The starting design was a nanobody that sat with all three CDR loops against its target, a bacterial DUF2750 domain-containing protein.

Target sequence: MSEFAHDPSFQRFVEEAKTEGVVWTLADGEDLLVVESVEFEETDVMPFWSNKADAQAHCSDEWENYKPEAIPLDVFCEGWLKEMYDDGVLIGTNWDESLNGPEVEPRELLEALALLQ

Starting nanobody: EVQLVESGGGLVQPGGSLRLSCAASGFDMSFYAMSWVRQAPGKGLEWVAVIGRRGKSTDYVDSVKGRFTISRDNAKKSLYLQMNSLRAEDTAVYYCARNRFGGTSRNVAALSVRGQGTLVTVSS

Here is the predicted structure of the unmutated complex.
């Protein structure tokens, strides 16, 4: 069972992503947003949201030039997550306006998304 | 299954031109940046060019800037490399490649899938 199995923001991400069939990250043109982990040195995190409005709420201040980018759930699970695992990149799931929220390993997220199949 | 198939290679004289094509299948190309890489005889892989998911962002290794143009047509699931003013040092097997999770990295290690290649020989 994932470390985040009882985290409400993680649970909402999983439920809404499966319902909507899409997840949202941020892009500035063709450049995707990547940030440094707050928990692990030398580790990249890509934040994702389970709805467009939450992603859009972060397009301000230092991220004012970013826009929500929709990624179909099948592309995310079958392509992107597997490659993020290989590269040691973590996923931020439904971070709040203060950028608080989980940094999830790709395998844990993929398992959670598959279990709700 | 994910496949990349290159074509358009051949023998050309210095100063000549060639256009390489790459046919992609088994994945939605519009969610991935794409690259051309090459391998000269007896050498390692060299990154040549990258193009972003929507074809708006491109980058090139310095030795080909101004001579090579990368382009894509997502509706046709195709990637192209127009090579002008070819030189002997451009002789290589050219590979079409998919970048990892949509990133536009200039690093060959950031490529997730590579085709079988097409040979370009530039010789007098």
């Amino acid at each position: 069972m994932s470390e985040f199995a009882h985290d409400p923001s993680f649970q909402r991400f999983v439920e809404e992503a499966k319902t909507e069939g899409v997840v949202w990250t941020l892009a500035d043109g063709e450049d995707l947003l990547v940030v440094e982990s707050v928990e692990f040195e030398e580790t990249d995190v890509m934040p994702f949201w389970s709805n467009k409005a939450d992603a859009q709420a972060h397009c301000s201040d230092e991220w004012e030039n970013y826009k929500p980018e929709a990624i179909p759930l099948d592309v995310f699970c079958e392509g992107w997550l597997k490659e993020m695992y290989d590269d040691g990149v973590l996923i931020g799931t439904n971070w709040d306006e203060s950028l608080n929220g989980p940094e999830v390993e790709p395998r844990e997220l993929l398992e959670a998304l598959a279990l709700l199949q | 299954e994910v496949q990349l198939v290159e074509s358009g290679g051949g023998l050309v004289q210095p100063g000549g031109s060639l256009r390489l094509s790459c046919a992609a299948s088994g994945f939605d190309m519009s969610f991935y940046a794409m690259s051309w890489v090459r391998q000269a005889p007896g050498k390692g892989l060299e990154w040549v060019a990258v193009i972003g998911r929507r074809g708006k962002s491109t980058d090139y290794v310095d030795s080909v800037k101004g001579r090579f143009t990368i382009s894509r047509d997502n509706a046709k699931k195709s990637l192209y490399l127009q090579m002008n003013s070819l030189r002997a040092e451009d002789t290589a097997v050219y590979y079409c490649a998919r970048n990892r999770f949509g990133g536009t990295s200039r690093n060959v290690a950031a490529l997730s899938v590579r085709g079988q290649g097409t040979l370009v020989t530039v010789s007098s």

Every structure and outcome here comes from computation, not from experiment. Residues are numbered sequentially along each chain, without an antibody numbering scheme.

In CDR1, F31 rested on the target's P72 and V75, and Y32 on its W80. CDR2 gripped a target loop: the backbone from R53 to S57 hydrogen-bonded to target E30, while R53 and R54 formed salt bridges with target E69. CDR3 lay along an acidic helix, where R98 and S112 met target E83, R100 paired with target D86 and D87, and F101 nestled against target M46, W80 and M84. Each round applied one or more swaps to the parent, the best design up to that point.

Round 1 tried N99S in CDR3, and it ranked lower than the parent. Asparagine and serine both only grazed target E83, so local contacts do not explain the result. Farther away, CDR2 lost some of its hold on target E30 and L32.

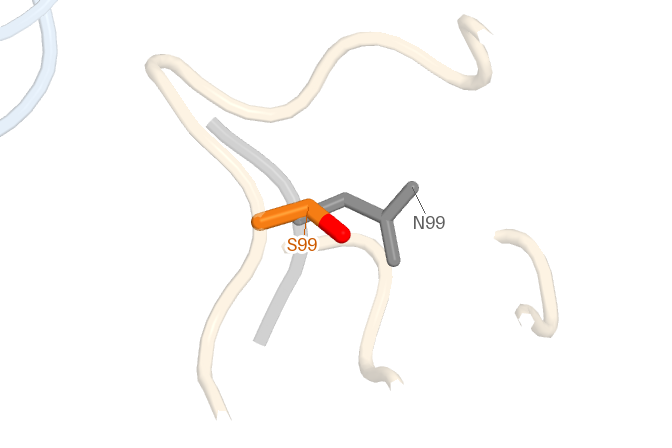
N99S, with the old side chain gray and the new one orange; target residues, blue in close-ups, are too distant to appear here. Each close-up shows one of several predicted models, with close polar atoms joined by dashes; the description keeps to bonds found in a majority of the models.

G52D+R53D, in round 2, was a large predicted loss. G52 had lain just within reach of target E30, and R53 had bonded to target E30 and E69; the variant could not be placed reliably. Two new carboxylates facing this acidic patch probably caused repulsion, though their effects cannot be separated here.

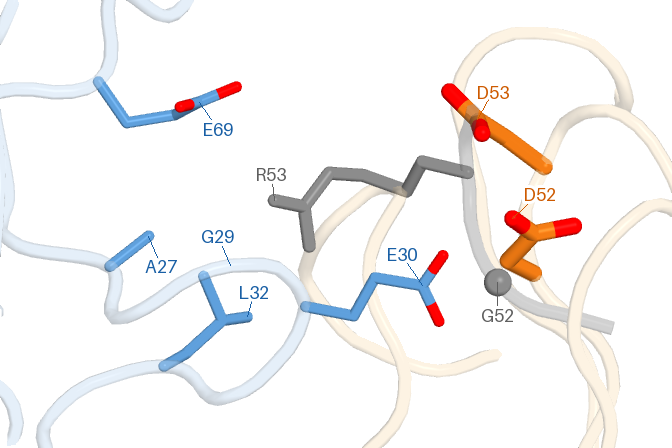
G52D+R53D beside target G29, E30, L32 and E69.

With S112F, round 3 scored below the parent. The serine had hydrogen-bonded to target E83, whereas phenylalanine found no lasting partner. A small hydroxyl apparently suited that carboxylate better than a bulky nonpolar ring.

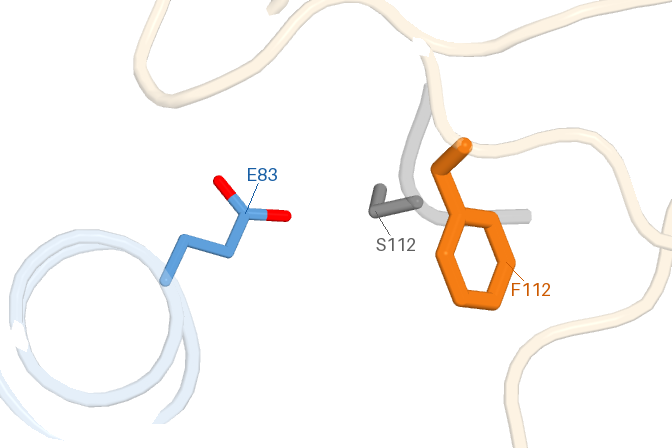
S112F near target E83.

Round 4 combined F31L+S57I and ranked far lower. No dependable pose remained. Leucine removed the ring that had covered target P72 and V75, and isoleucine put a branched hydrophobic group beside target E30. Either change, or both, could have been responsible.

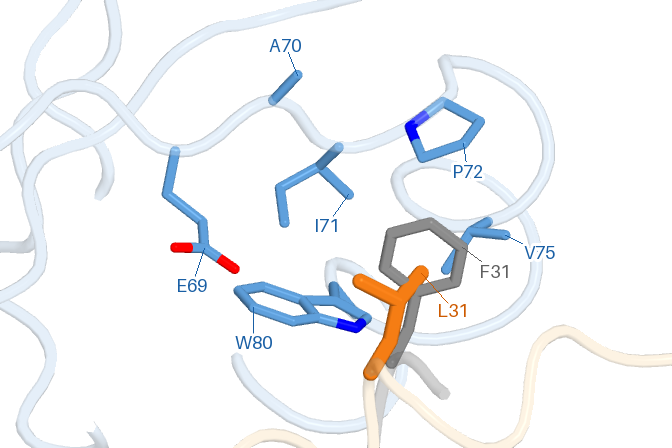
F31L with target P72, V75 and W80.

G55H, in round 5, was predicted to be very harmful. The glycine backbone had hydrogen-bonded to target E30, and with histidine the nanobody's placement became uncertain. Glycine takes little room and allows unusual backbone angles, and this turn may need both properties.

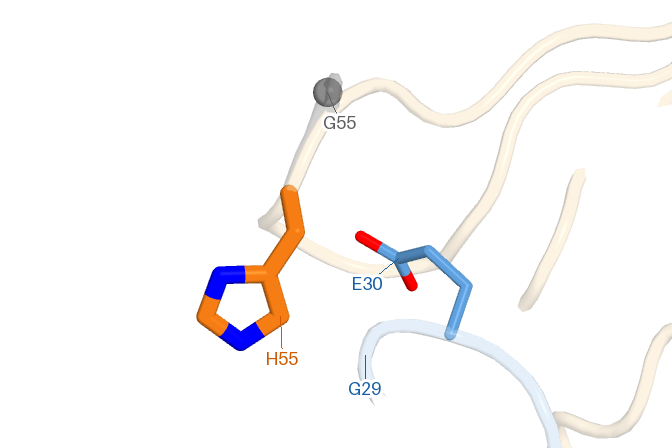
G55H next to target G29 and E30.

Round 6 made R53Y, which scored about level with the parent and was not kept. Tyrosine lay against target E30 and L32 but gave up arginine's hydrogen bonds and its salt bridge to target E69. The pose shifted, moving the binder's F31 from target P72 and V75 to G79, W80 and E83. A positive charge at position 53 thus seemed dispensable, perhaps because the new packing compensated.

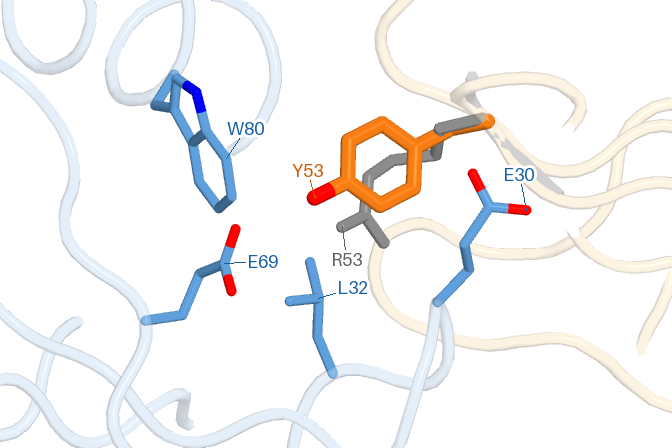
R53Y with target E30, L32, E69 and W80, the old binder overlaid on the new pose.

In round 7, G102R proved far inferior by the score. This CDR3 glycine had brushed target L32 and W80, and the arginine variant had no convincing pose. A long, charged side chain probably could not fit against that hydrophobic surface.

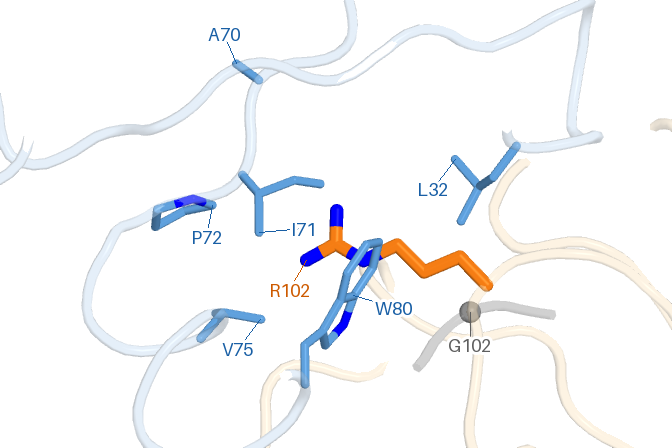
G102R overlaid on the earlier pose, among target L32, P72, V75 and W80.

Y32F brought a predicted loss in round 8. The ring stayed on target W80 and also reached G79, so the contacts offer no clear reason why removing the hydroxyl was unfavorable.

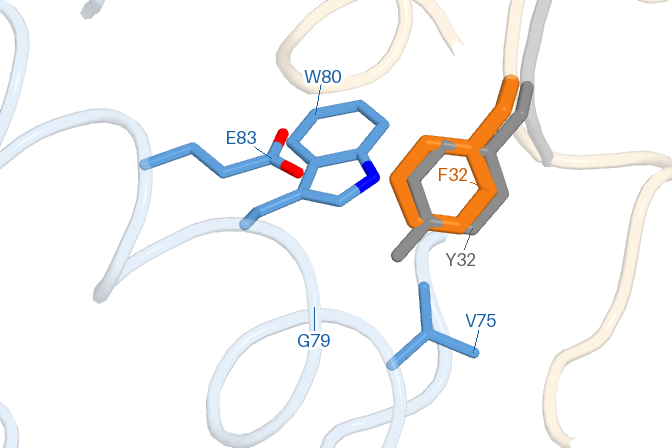
Y32F with target V75, G79, W80 and E83.

Round 9 changed the same position with Y32S, and it ranked lower. Serine lost the contact with target W80, and the nanobody shifted, with its F31 sliding off target P72 and V75. Tyrosine may therefore have helped hold CDR1 in register.

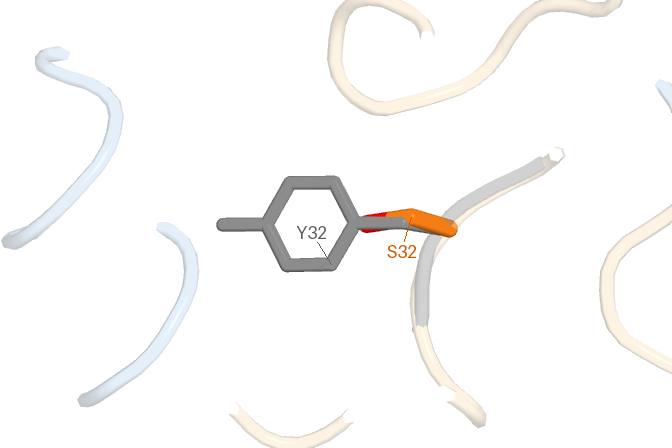
Y32S, the old binder overlaid on the new pose, with no target residue near enough to draw.

R100L, in round 10, scored below the parent. Leucine touched target E83 and D87 but could not replace arginine's salt bridges to D86 and D87. It seems to have surrendered charge pairing without finding a good hydrophobic partner in return.

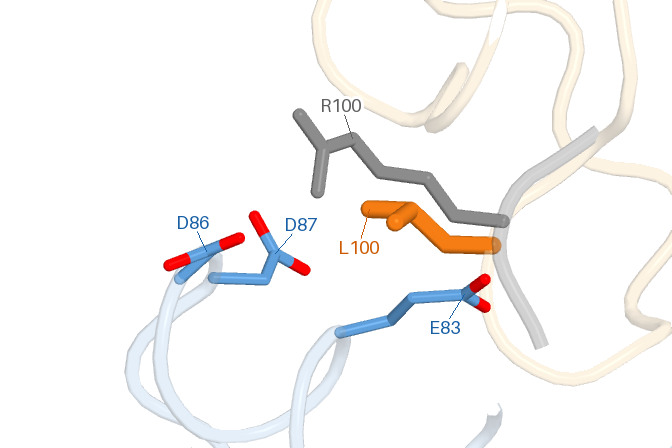
R100L facing target E83, D86 and D87.

Round 11 introduced K56E, which ranked higher and became the parent. Glutamate kept the backbone hydrogen bond to target E30 and added packing against it, despite bringing like charges together. Elsewhere, S57 lost its backbone bond to target E30, and R100 traded its salt bridge with target D86 for packing on D87. These mixed changes do not readily explain the gain, which charge alone would have argued against.

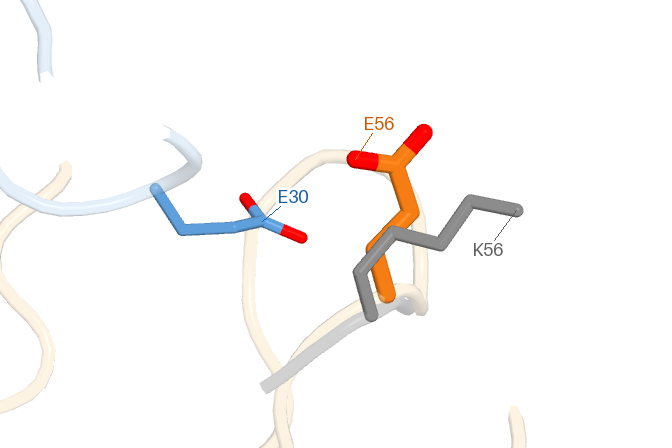
K56E beside target E30.

R100I+G103R gave a predicted gain in round 12, and both swaps were carried forward. Isoleucine dropped the salt bridge to target D87, but settled against W80, E83 and M84 and made a backbone hydrogen bond to E83. R103, like the glycine before it, had no consistent contact. The binder's F101 exchanged target W80 for V34, R98 lost its salt bridge, and S57 bonded to target E30 again. Reaching hydrophobic surface that leucine had missed may have helped, but neither swap was tested alone.

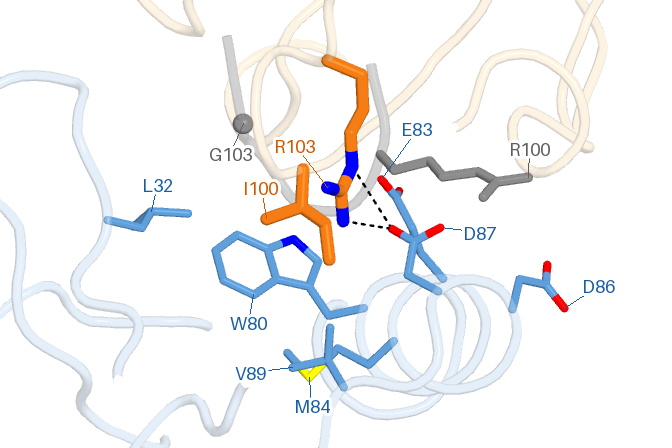
R100I+G103R with target W80, E83, M84, D86 and D87.

In round 13, R53E scored far below the new parent. Arginine's network with target E30, L32 and E69 gave way to a complex with no trustworthy pose. Since neutral tyrosine had been tolerated, the likely problem was a negative charge placed between two target glutamates.

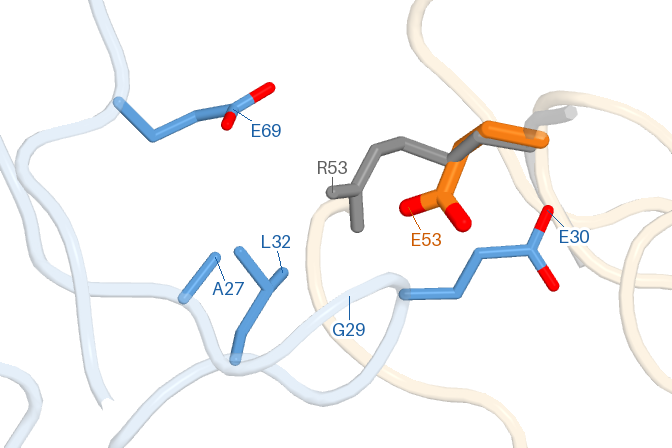
R53E overlaid on the earlier pose, near target G29, E30, L32 and E69.

Round 14 paired F31H+G55V, a large predicted loss. Histidine preserved what F31 did in this parent, packing on target P72 and V75 with a backbone bond to W80. Valine, however, lost glycine's bond to target E30, and its neighbors R54 and E56 lost hydrogen bonds to the same target loop. Together with G55H, this points to position 55 as the likelier cause.

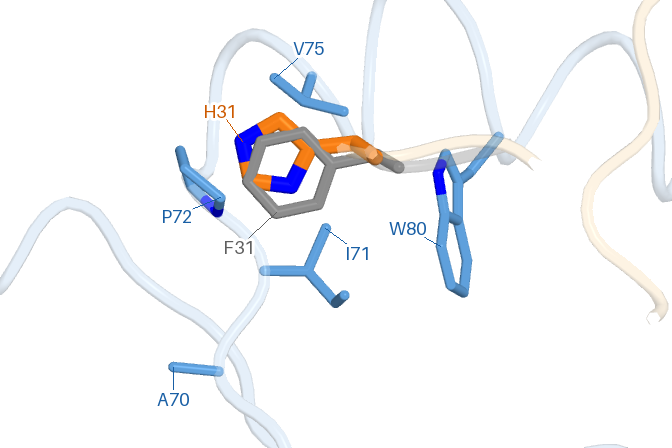
F31H with target P72, V75 and W80.

F31W+S57G, in round 15, was predicted to be harmless but no improvement, so the parent stayed. Tryptophan kept phenylalanine's contacts and extended to target I71, while glycine lost serine's hydrogen bonds to target E30. The binder's R53 and R54 each lost a bond to the target backbone too. Gains in CDR1 may have offset losses in CDR2.

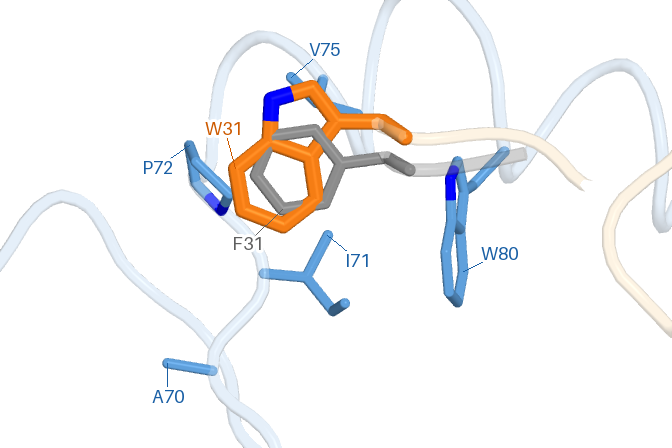
F31W against target I71, P72, V75 and W80.

Round 16 repeated N99S, which scored above the parent and was kept. Position 99 again only skimmed target E83 before and after, leaving no direct explanation. The same swap had been a predicted loss in round 1, so its effect evidently depended on the other residues present, possibly the altered CDR3 around it.

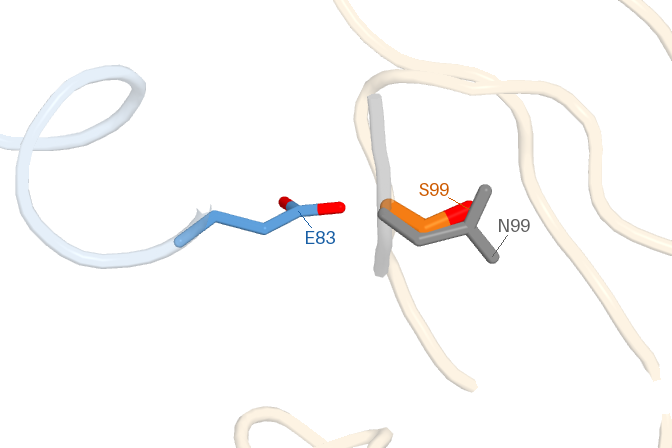
N99S near target E83.

The best design carried K56E+N99S+R100I+G103R and ranked far higher than the start, with a confidently predicted interface. In this model, its R103 formed a salt bridge with target D87.

Final nanobody: EVQLVESGGGLVQPGGSLRLSCAASGFDMSFYAMSWVRQAPGKGLEWVAVIGRRGESTDYVDSVKGRFTISRDNAKKSLYLQMNSLRAEDTAVYYCARSIFGRTSRNVAALSVRGQGTLVTVSS

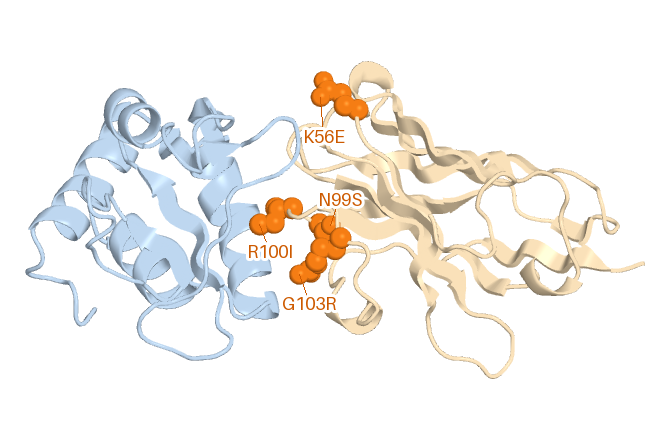
The final complex, with the target pale blue, the binder pale orange and the side chains changed from the start as orange spheres.

For this target, the predictions favor a CDR2 whose backbone cradles target E30, with glycine at binder position 55, a small residue such as serine at 57, and R53 and R54 reaching target E69. Tyrosine was tolerated at 53, but acidic residues there and bulky ones at 55 were strongly disfavored. Charge has to be judged site by site, since glutamate was preferred to lysine at 56.

In CDR1, they favor an aromatic ring at 31 over target P72 and V75, and tyrosine at 32 against target W80. In CDR3, they favor I100 together with R103, and serine at 99 only in that later background. This leaves I100 on target W80 and E83, and the unvaried F101 on the hydrophobic patch of target L32, V34, M46 and M84. Binder positions 102 and 112 appear best kept small, as the large side chain tried at each was predicted to be harmful.